# A minibinder for archaeal ribonuclease P protein component 1

A surface that mixes charged, polar and oily side chains poses a problem of compensation: a binder must cover the nonpolar groups while replacing the hydrogen bonds that their polar neighbors make with water. Archaeal ribonuclease P protein component 1, part of the enzyme that trims precursor tRNAs, presents such a surface.

Target sequence: MSMNREVLVGSDAKVIGSSNPSDVGIKGTIVDETAHMLDIEDENGTIRRIIKKNVILEIDGVHVDGMTILGRSENRIKNRIKLKRR

Starting binder, 81 residues: HETPAEFYARLAERLQYRDGGHAFWAEFRETPDGLIFEVWVRRADGTTELISRMFAPEPIPAAHGEELFEAAVLDYLEEQQ

Modelled complex:
Amino acid sequence: MSMNREVLVGSDAKVIGSSNPSDVGIKGTIVDETAHMLDIEDENGTIRRIIKKNVILEIDGVHVDGMTILGRSENRIKNRIKLKRR
Amino acid sequence: HETPAEFYARLAERLQYRDGGHAFWAEFRETPDGLIFEVWVRRADGTTELISRMFAPEPIPAAHGEELFEAAVLDYLEEQQ
């Protein structure tokens, strides 16, 4: 059950809660990510853009609070392995 | 009595932000299938760039449009650091 959530693009996701009601029920594959947003492509090929801080997601069967995945996955990975200061 | 076009024009007037030589603004385009929402930047050197585009099959409430605009601006500014 323990899973690494450092890379999100390619994962299946469903919005199960949102402060914006129109987001609830969006389901598909995460196809792009920014620091603050995710793009989910649904079964019809429509790309829906959501704001991470507003949502609770189900990603590969695990509930994820969007506030915990702020930032791009590359930066989240770098922060775990300590970045050299420049 | 306000049409959707008038509503989005008025919302777009509010979705503007200037910071350090950058000017950000939002544009809305209605289509038969829904609404296209874009965020743009003009840089100090006069160049412009589309920094976010999304399609909404349902109308966008003003509060959500504000959140989408803010997220796009923050994404852009954080990438410029």

The binder approaches with its second helix, its fourth strand and the loop between them. Each variant is compared with the reference, the best design up to that point. All structures and effects on binding described here come from computation, not measurement.

## The second helix and the sheet behind it

Glu70Asn replaces a binder helix residue that only grazes the target's Lys53. With it in place, predicted binding stays level. Asn70 finds no lasting partner, the pose shifts, and the binder's Glu58 loses its hydrogen bond to the target's Ser22. The charge at 70 apparently contributes little, and the starting design remains the reference.

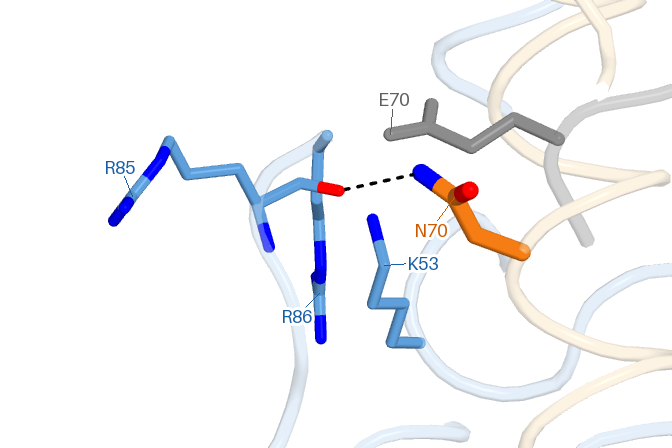
Glu70Asn near the target's Lys53, Arg85 and Arg86, with the old side chain gray, the new one orange and target residues blue. Each close-up shows one of several predicted models, with close polar atoms joined by dashes; the discussion ignores those that don't recur across predictions.

Leu68Phe alters a helix residue that rests against the target's Ile51. For this binder, predicted association is favored over the reference. Phe68 keeps Ile51 and also reaches the target's Met37 and Arg49. A broad ring probably covers this patch more fully, since even arginine offers a nonpolar stem. That seems to outweigh the loss of target contacts from the binder's Met54 (to Arg49), Phe55 (to Thr46) and Glu58 (to Ser22). This variant becomes the reference.

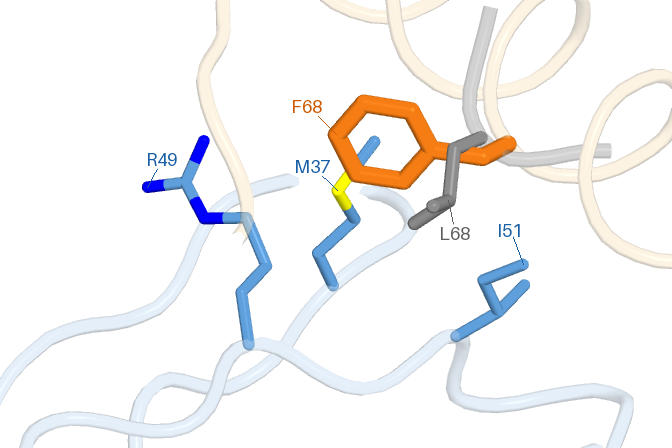
Leu68Phe with the target's Met37, Arg49 and Ile51.

Trp25Phe shrinks an aromatic residue in the binder's second strand that has no persistent target contact. Swapped into the reference, it leaves predicted binding essentially unaltered. Phe25 likewise stays clear of the target, although the binder's Phe55 regains its contact with the target's Thr46. The substitution is not retained.

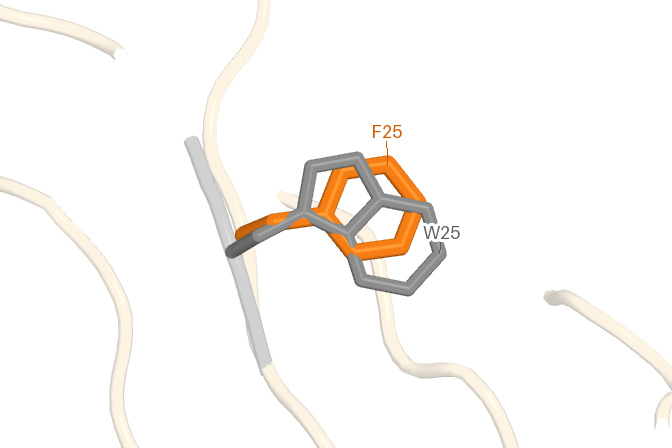
Trp25Phe, with no target residue near enough to draw.

## The helix face opposite the target's Thr34 to Met37

Asp75Asn modifies a binder residue that nestles against the target's Thr34 and His36, hydrogen bonding to both and to the backbone of Ala35 and His36. This variant is predicted to engage the target far less strongly than the reference. No reliable pose emerges. Asparagine preserves the size but trades a charged oxygen for a hydrogen-bond donor, which suggests that this loop requires a carboxylate.

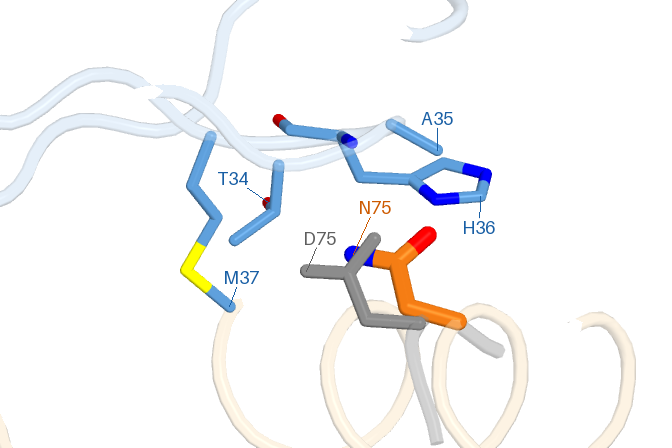
Asp75Asn, laid onto the earlier pose, with the target's Thr34, Ala35, His36 and Met37.

Ala71Thr enlarges a helix residue lying against the target's Met37. With it in place, computed binding holds about steady. Thr71 additionally touches the target's His36 and Ile51. The binder's Glu67 gains contact with Ile51 and a salt bridge to Lys53, and its Phe55 gains a backbone hydrogen bond to Arg48. However, its His64 leaves Ile51, and its Asp75 loses the bond to the Ala35 backbone. Gains and losses may cancel, and Ala71 stays.

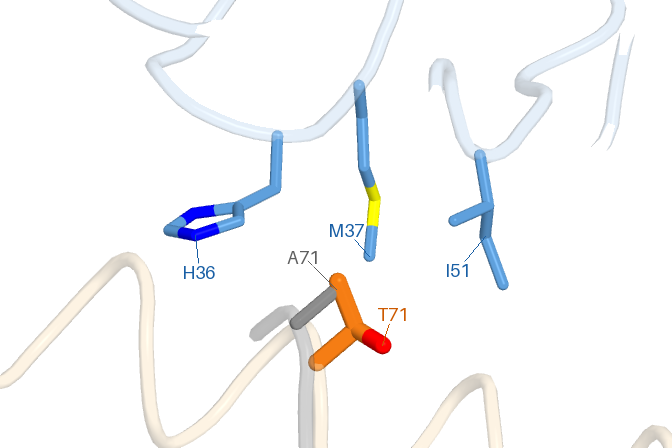
Ala71Thr with the target's His36, Met37 and Ile51.

Glu79Asp shortens an acid near the end of the helix that only brushes the target's Arg72. The predicted association is on par with the reference. Asp79 makes no sustained contact, so the original encounter was probably incidental. The reference is unchanged.

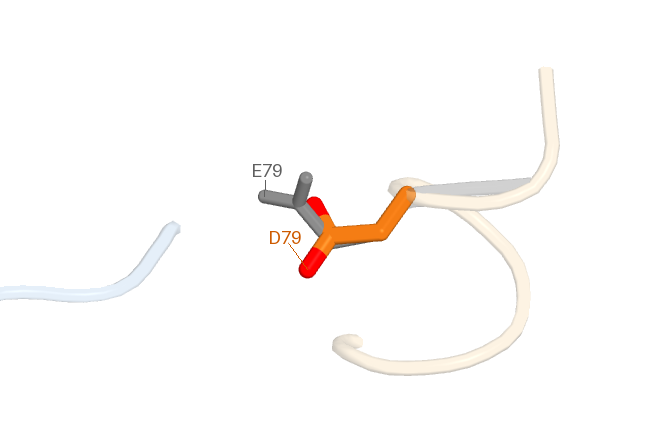
Glu79Asp, with the old binder laid onto the new pose and no target residue close enough to show.

Asp75Pro changes the aspartate that bonds to the target's Thr34 to His36 loop. Swapped into the reference, it severely impairs predicted binding, and the complex cannot be placed with confidence. Proline lacks the carboxylate, as asparagine does, and may also distort the helix.

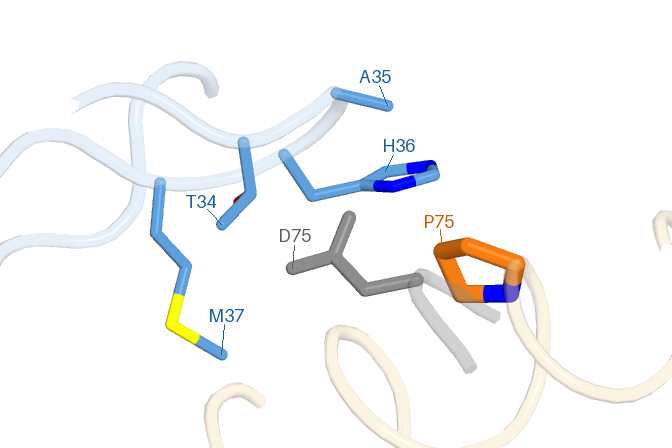
Asp75Pro, laid onto the earlier pose, beside the target's Thr34 through Met37.

Asp75Gly removes that same loop-binding side chain altogether. This variant is expected to engage the target much less strongly than the reference, and its placement is uncertain. Glycine cannot crowd anything, so the simplest explanation for all three replacements is the missing carboxylate. Asp75 is kept.

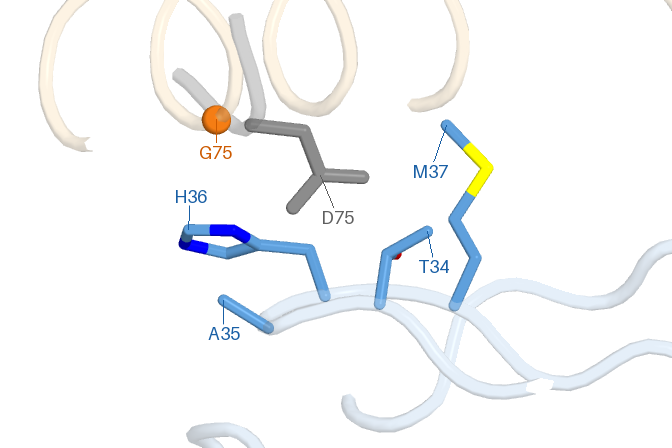
Asp75Gly, laid onto the earlier pose, facing the target's Thr34 through Met37.

Leu74Arg replaces the neighboring binder residue, which leans on the target's His36. With it in place, predicted binding falls sharply, leaving no dependable pose. Leucine probably offers the imidazole ring a compact nonpolar surface, whereas arginine brings a strongly hydrated positive charge toward an already basic target. Leu74 stays.

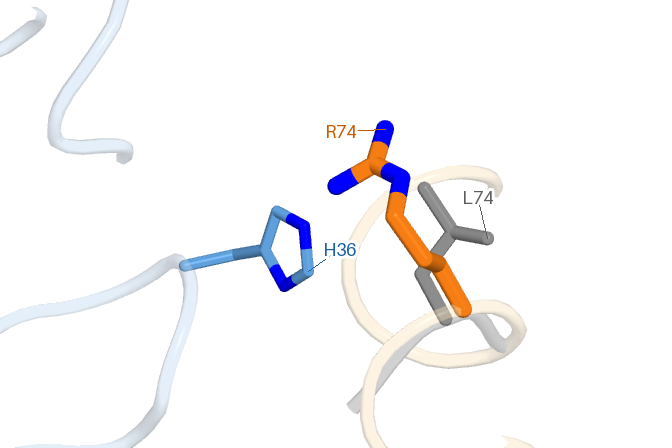
Leu74Arg, laid onto the earlier pose, with the target's His36.

## The connecting loop and the first strand

Pro57Asp changes a binder loop residue that lies against the target's Arg48. For this binder, predicted association is disfavored relative to the reference, even though Asp57 forms a salt bridge with Arg48. An exposed ion pair competes with water and may not repay the loss of proline's packing and rigidity. Pro57 is kept.

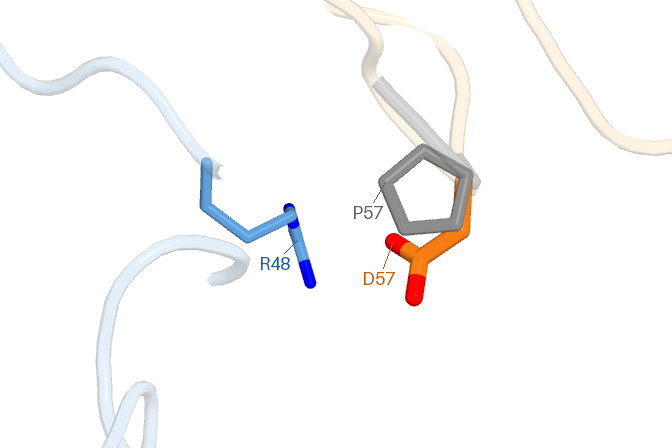
Pro57Asp with the target's Arg48.

Tyr17Ala removes a ring from the binder's first strand, where it has no stable target contact. Swapped into the reference, it does not appreciably alter computed binding. Ala17 makes no lasting contact either, suggesting that this position lies outside the working interface. The substitution is not carried forward.

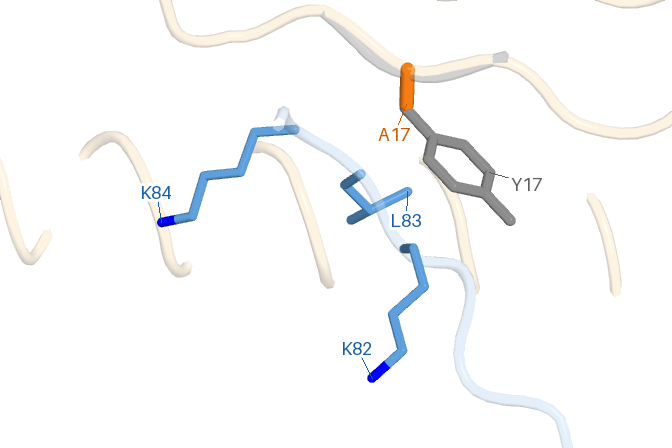
Tyr17Ala, with the old binder laid onto the new pose, near the target's Lys82, Leu83 and Lys84.

## Around the target's Met37, Arg49 and Asn20

Ala72Leu enlarges a helix residue in only marginal contact with the target's Met37. This variant is predicted to engage the target far less strongly than the reference, with no trustworthy arrangement of the complex. A light contact need not mean spare room: leucine may wedge the partners apart or disturb the binder's own packing. Ala72 stays.

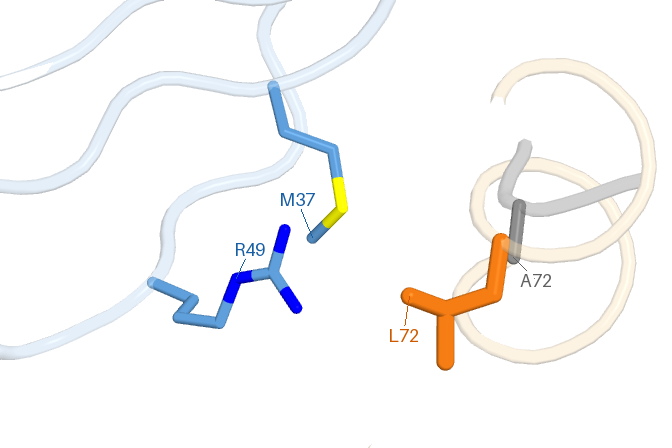
Ala72Leu with the target's Met37 and Arg49.

Arg53Asn + Phe68Gln changes a strand residue that skims the target's Arg49, together with the ring that covers Met37, Arg49 and Ile51. With both in place, predicted binding drops steeply and no convincing pose remains. A polar amide is a plausible misfit for the patch that suits phenylalanine, but neither substitution is tested alone, so their effects cannot be separated. Neither is retained.

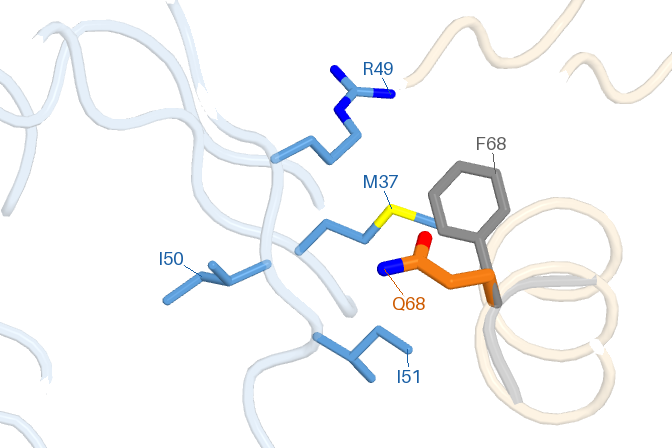
Phe68Gln, laid onto the earlier pose, with the target's Met37, Arg49, Ile50 and Ile51.

Pro61Ile alters a binder loop residue that hardly reaches the target's Asn20. The predicted association is strongly disfavored relative to the reference, and the pose is unresolved. So faint a contact does not explain the result; proline may instead shape the loop leading into the helix. Pro61 is kept.

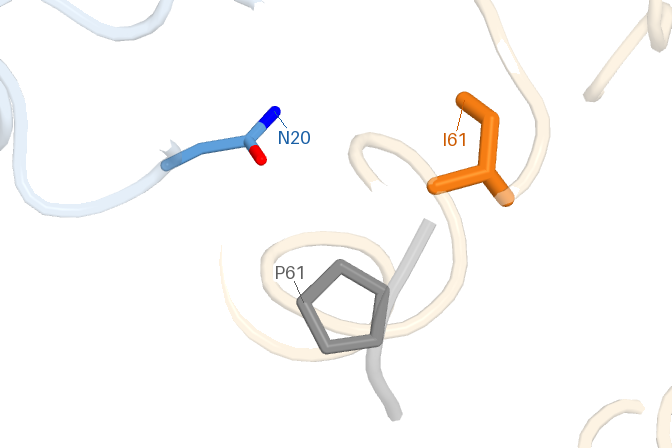
Pro61Ile, laid onto the earlier pose, with the target's Asn20.

Ala71Gln + Ala72Leu enlarges adjacent helix residues, the first resting on the target's Met37 and the second just brushing it. Swapped into the reference, the pair greatly impairs predicted binding and yields no credible pose. Ala72Leu alone already has this effect, so the role of Gln71 cannot be judged. Both alanines stay.

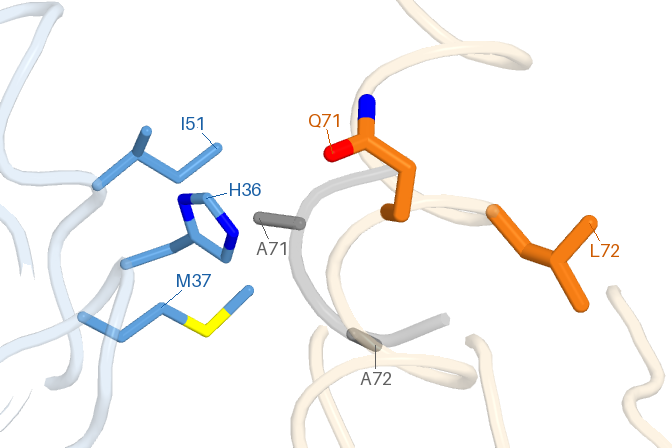
Ala71Gln + Ala72Leu with the target's His36, Met37 and Ile51.

## The fourth strand and the start of the helix

Ala56Asn places an amide at the end of the binder's fourth strand, where alanine makes no regular target contact. This variant is predicted to engage the target more strongly than the reference. Asn56 hydrogen bonds to the target's Asn20 and Ser22, and the binder's Phe55 gains a backbone hydrogen bond to Arg48. An amide can both donate and accept, which probably suits these polar partners and steadies the strand. This variant, which also carries Phe68, becomes the reference.

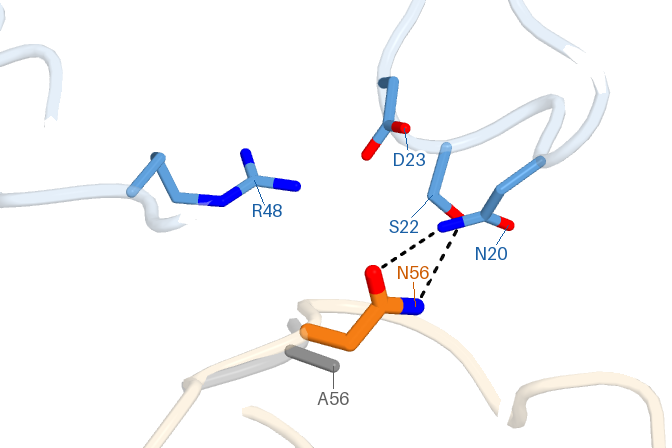
Ala56Asn with the target's Asn20, Ser22, Asp23 and Arg48.

Leu50Val + Gly65Ala changes a strand residue and a helix residue of the binder, neither in steady contact with the target. With both in place, predicted binding rises. The new residues also make no lasting contact, and the binder's His64 loses its hydrogen bond to the target's Asn20, so contacts do not explain the gain. Valine favors strands and alanine favors helices, which may stabilize the fold, but neither can be credited individually. Both are carried forward.

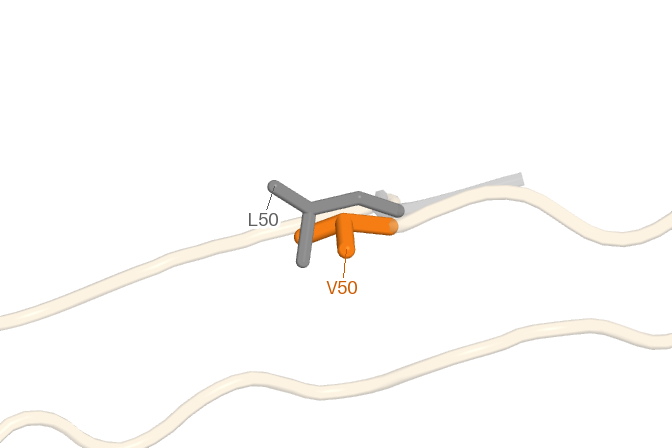
Leu50Val, with the old binder laid onto the new pose and no target residue within drawing range.

## What the site asks of a binder

The best design combines Leu50Val + Ala56Asn + Gly65Ala + Leu68Phe. It is predicted to bind far better than the starting design, with a confidently modelled interface.

Final binder: HETPAEFYARLAERLQYRDGGHAFWAEFRETPDGLIFEVWVRRADGTTEVISRMFNPEPIPAAHAEEFFEAAVLDYLEEQQ

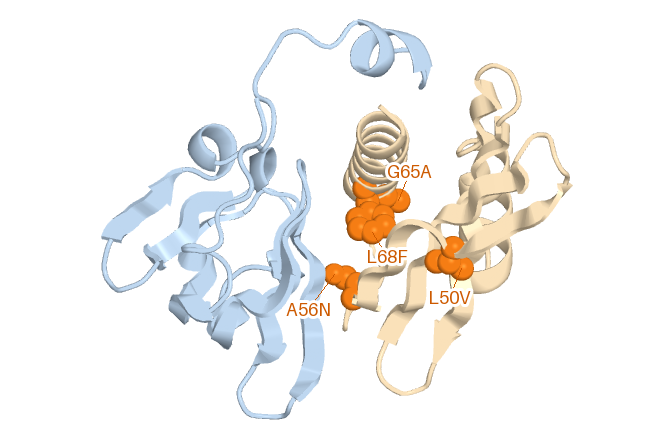
The final complex, with the target pale blue, the binder pale orange and side chains that differ from the start as orange spheres.

The predictions favor a helix with aspartate at 75 to bond to the target's Thr34 to His36 loop, nonpolar leucine at 74 against His36, and an aromatic ring at 68 across Met37, Arg49 and Ile51. Small residues suit the positions beside Met37: alanine or threonine at 71, and alanine at 72. On the strand, they favor an amide at 56 for the target's Asn20 and Ser22, with prolines at 57 and 61 in the following loop and the Val50 and Ala65 pair supporting the design away from the target.

The final model also has hydrogen bonds from the binder's Ser52, Phe55 backbone and Glu67 to the target's Arg49, Arg48 and Asn54, respectively. Its His64 lies against Asn20 and Ile51, and its Phe69 against Leu83.

The predictions disfavor removing the carboxylate at 75, placing arginine at 74, adding bulk at 72, or replacing either loop proline, even in exchange for a salt bridge at 57. On this basic surface, they favor fitted nonpolar cover and well-placed hydrogen bonds over charge pairing for its own sake.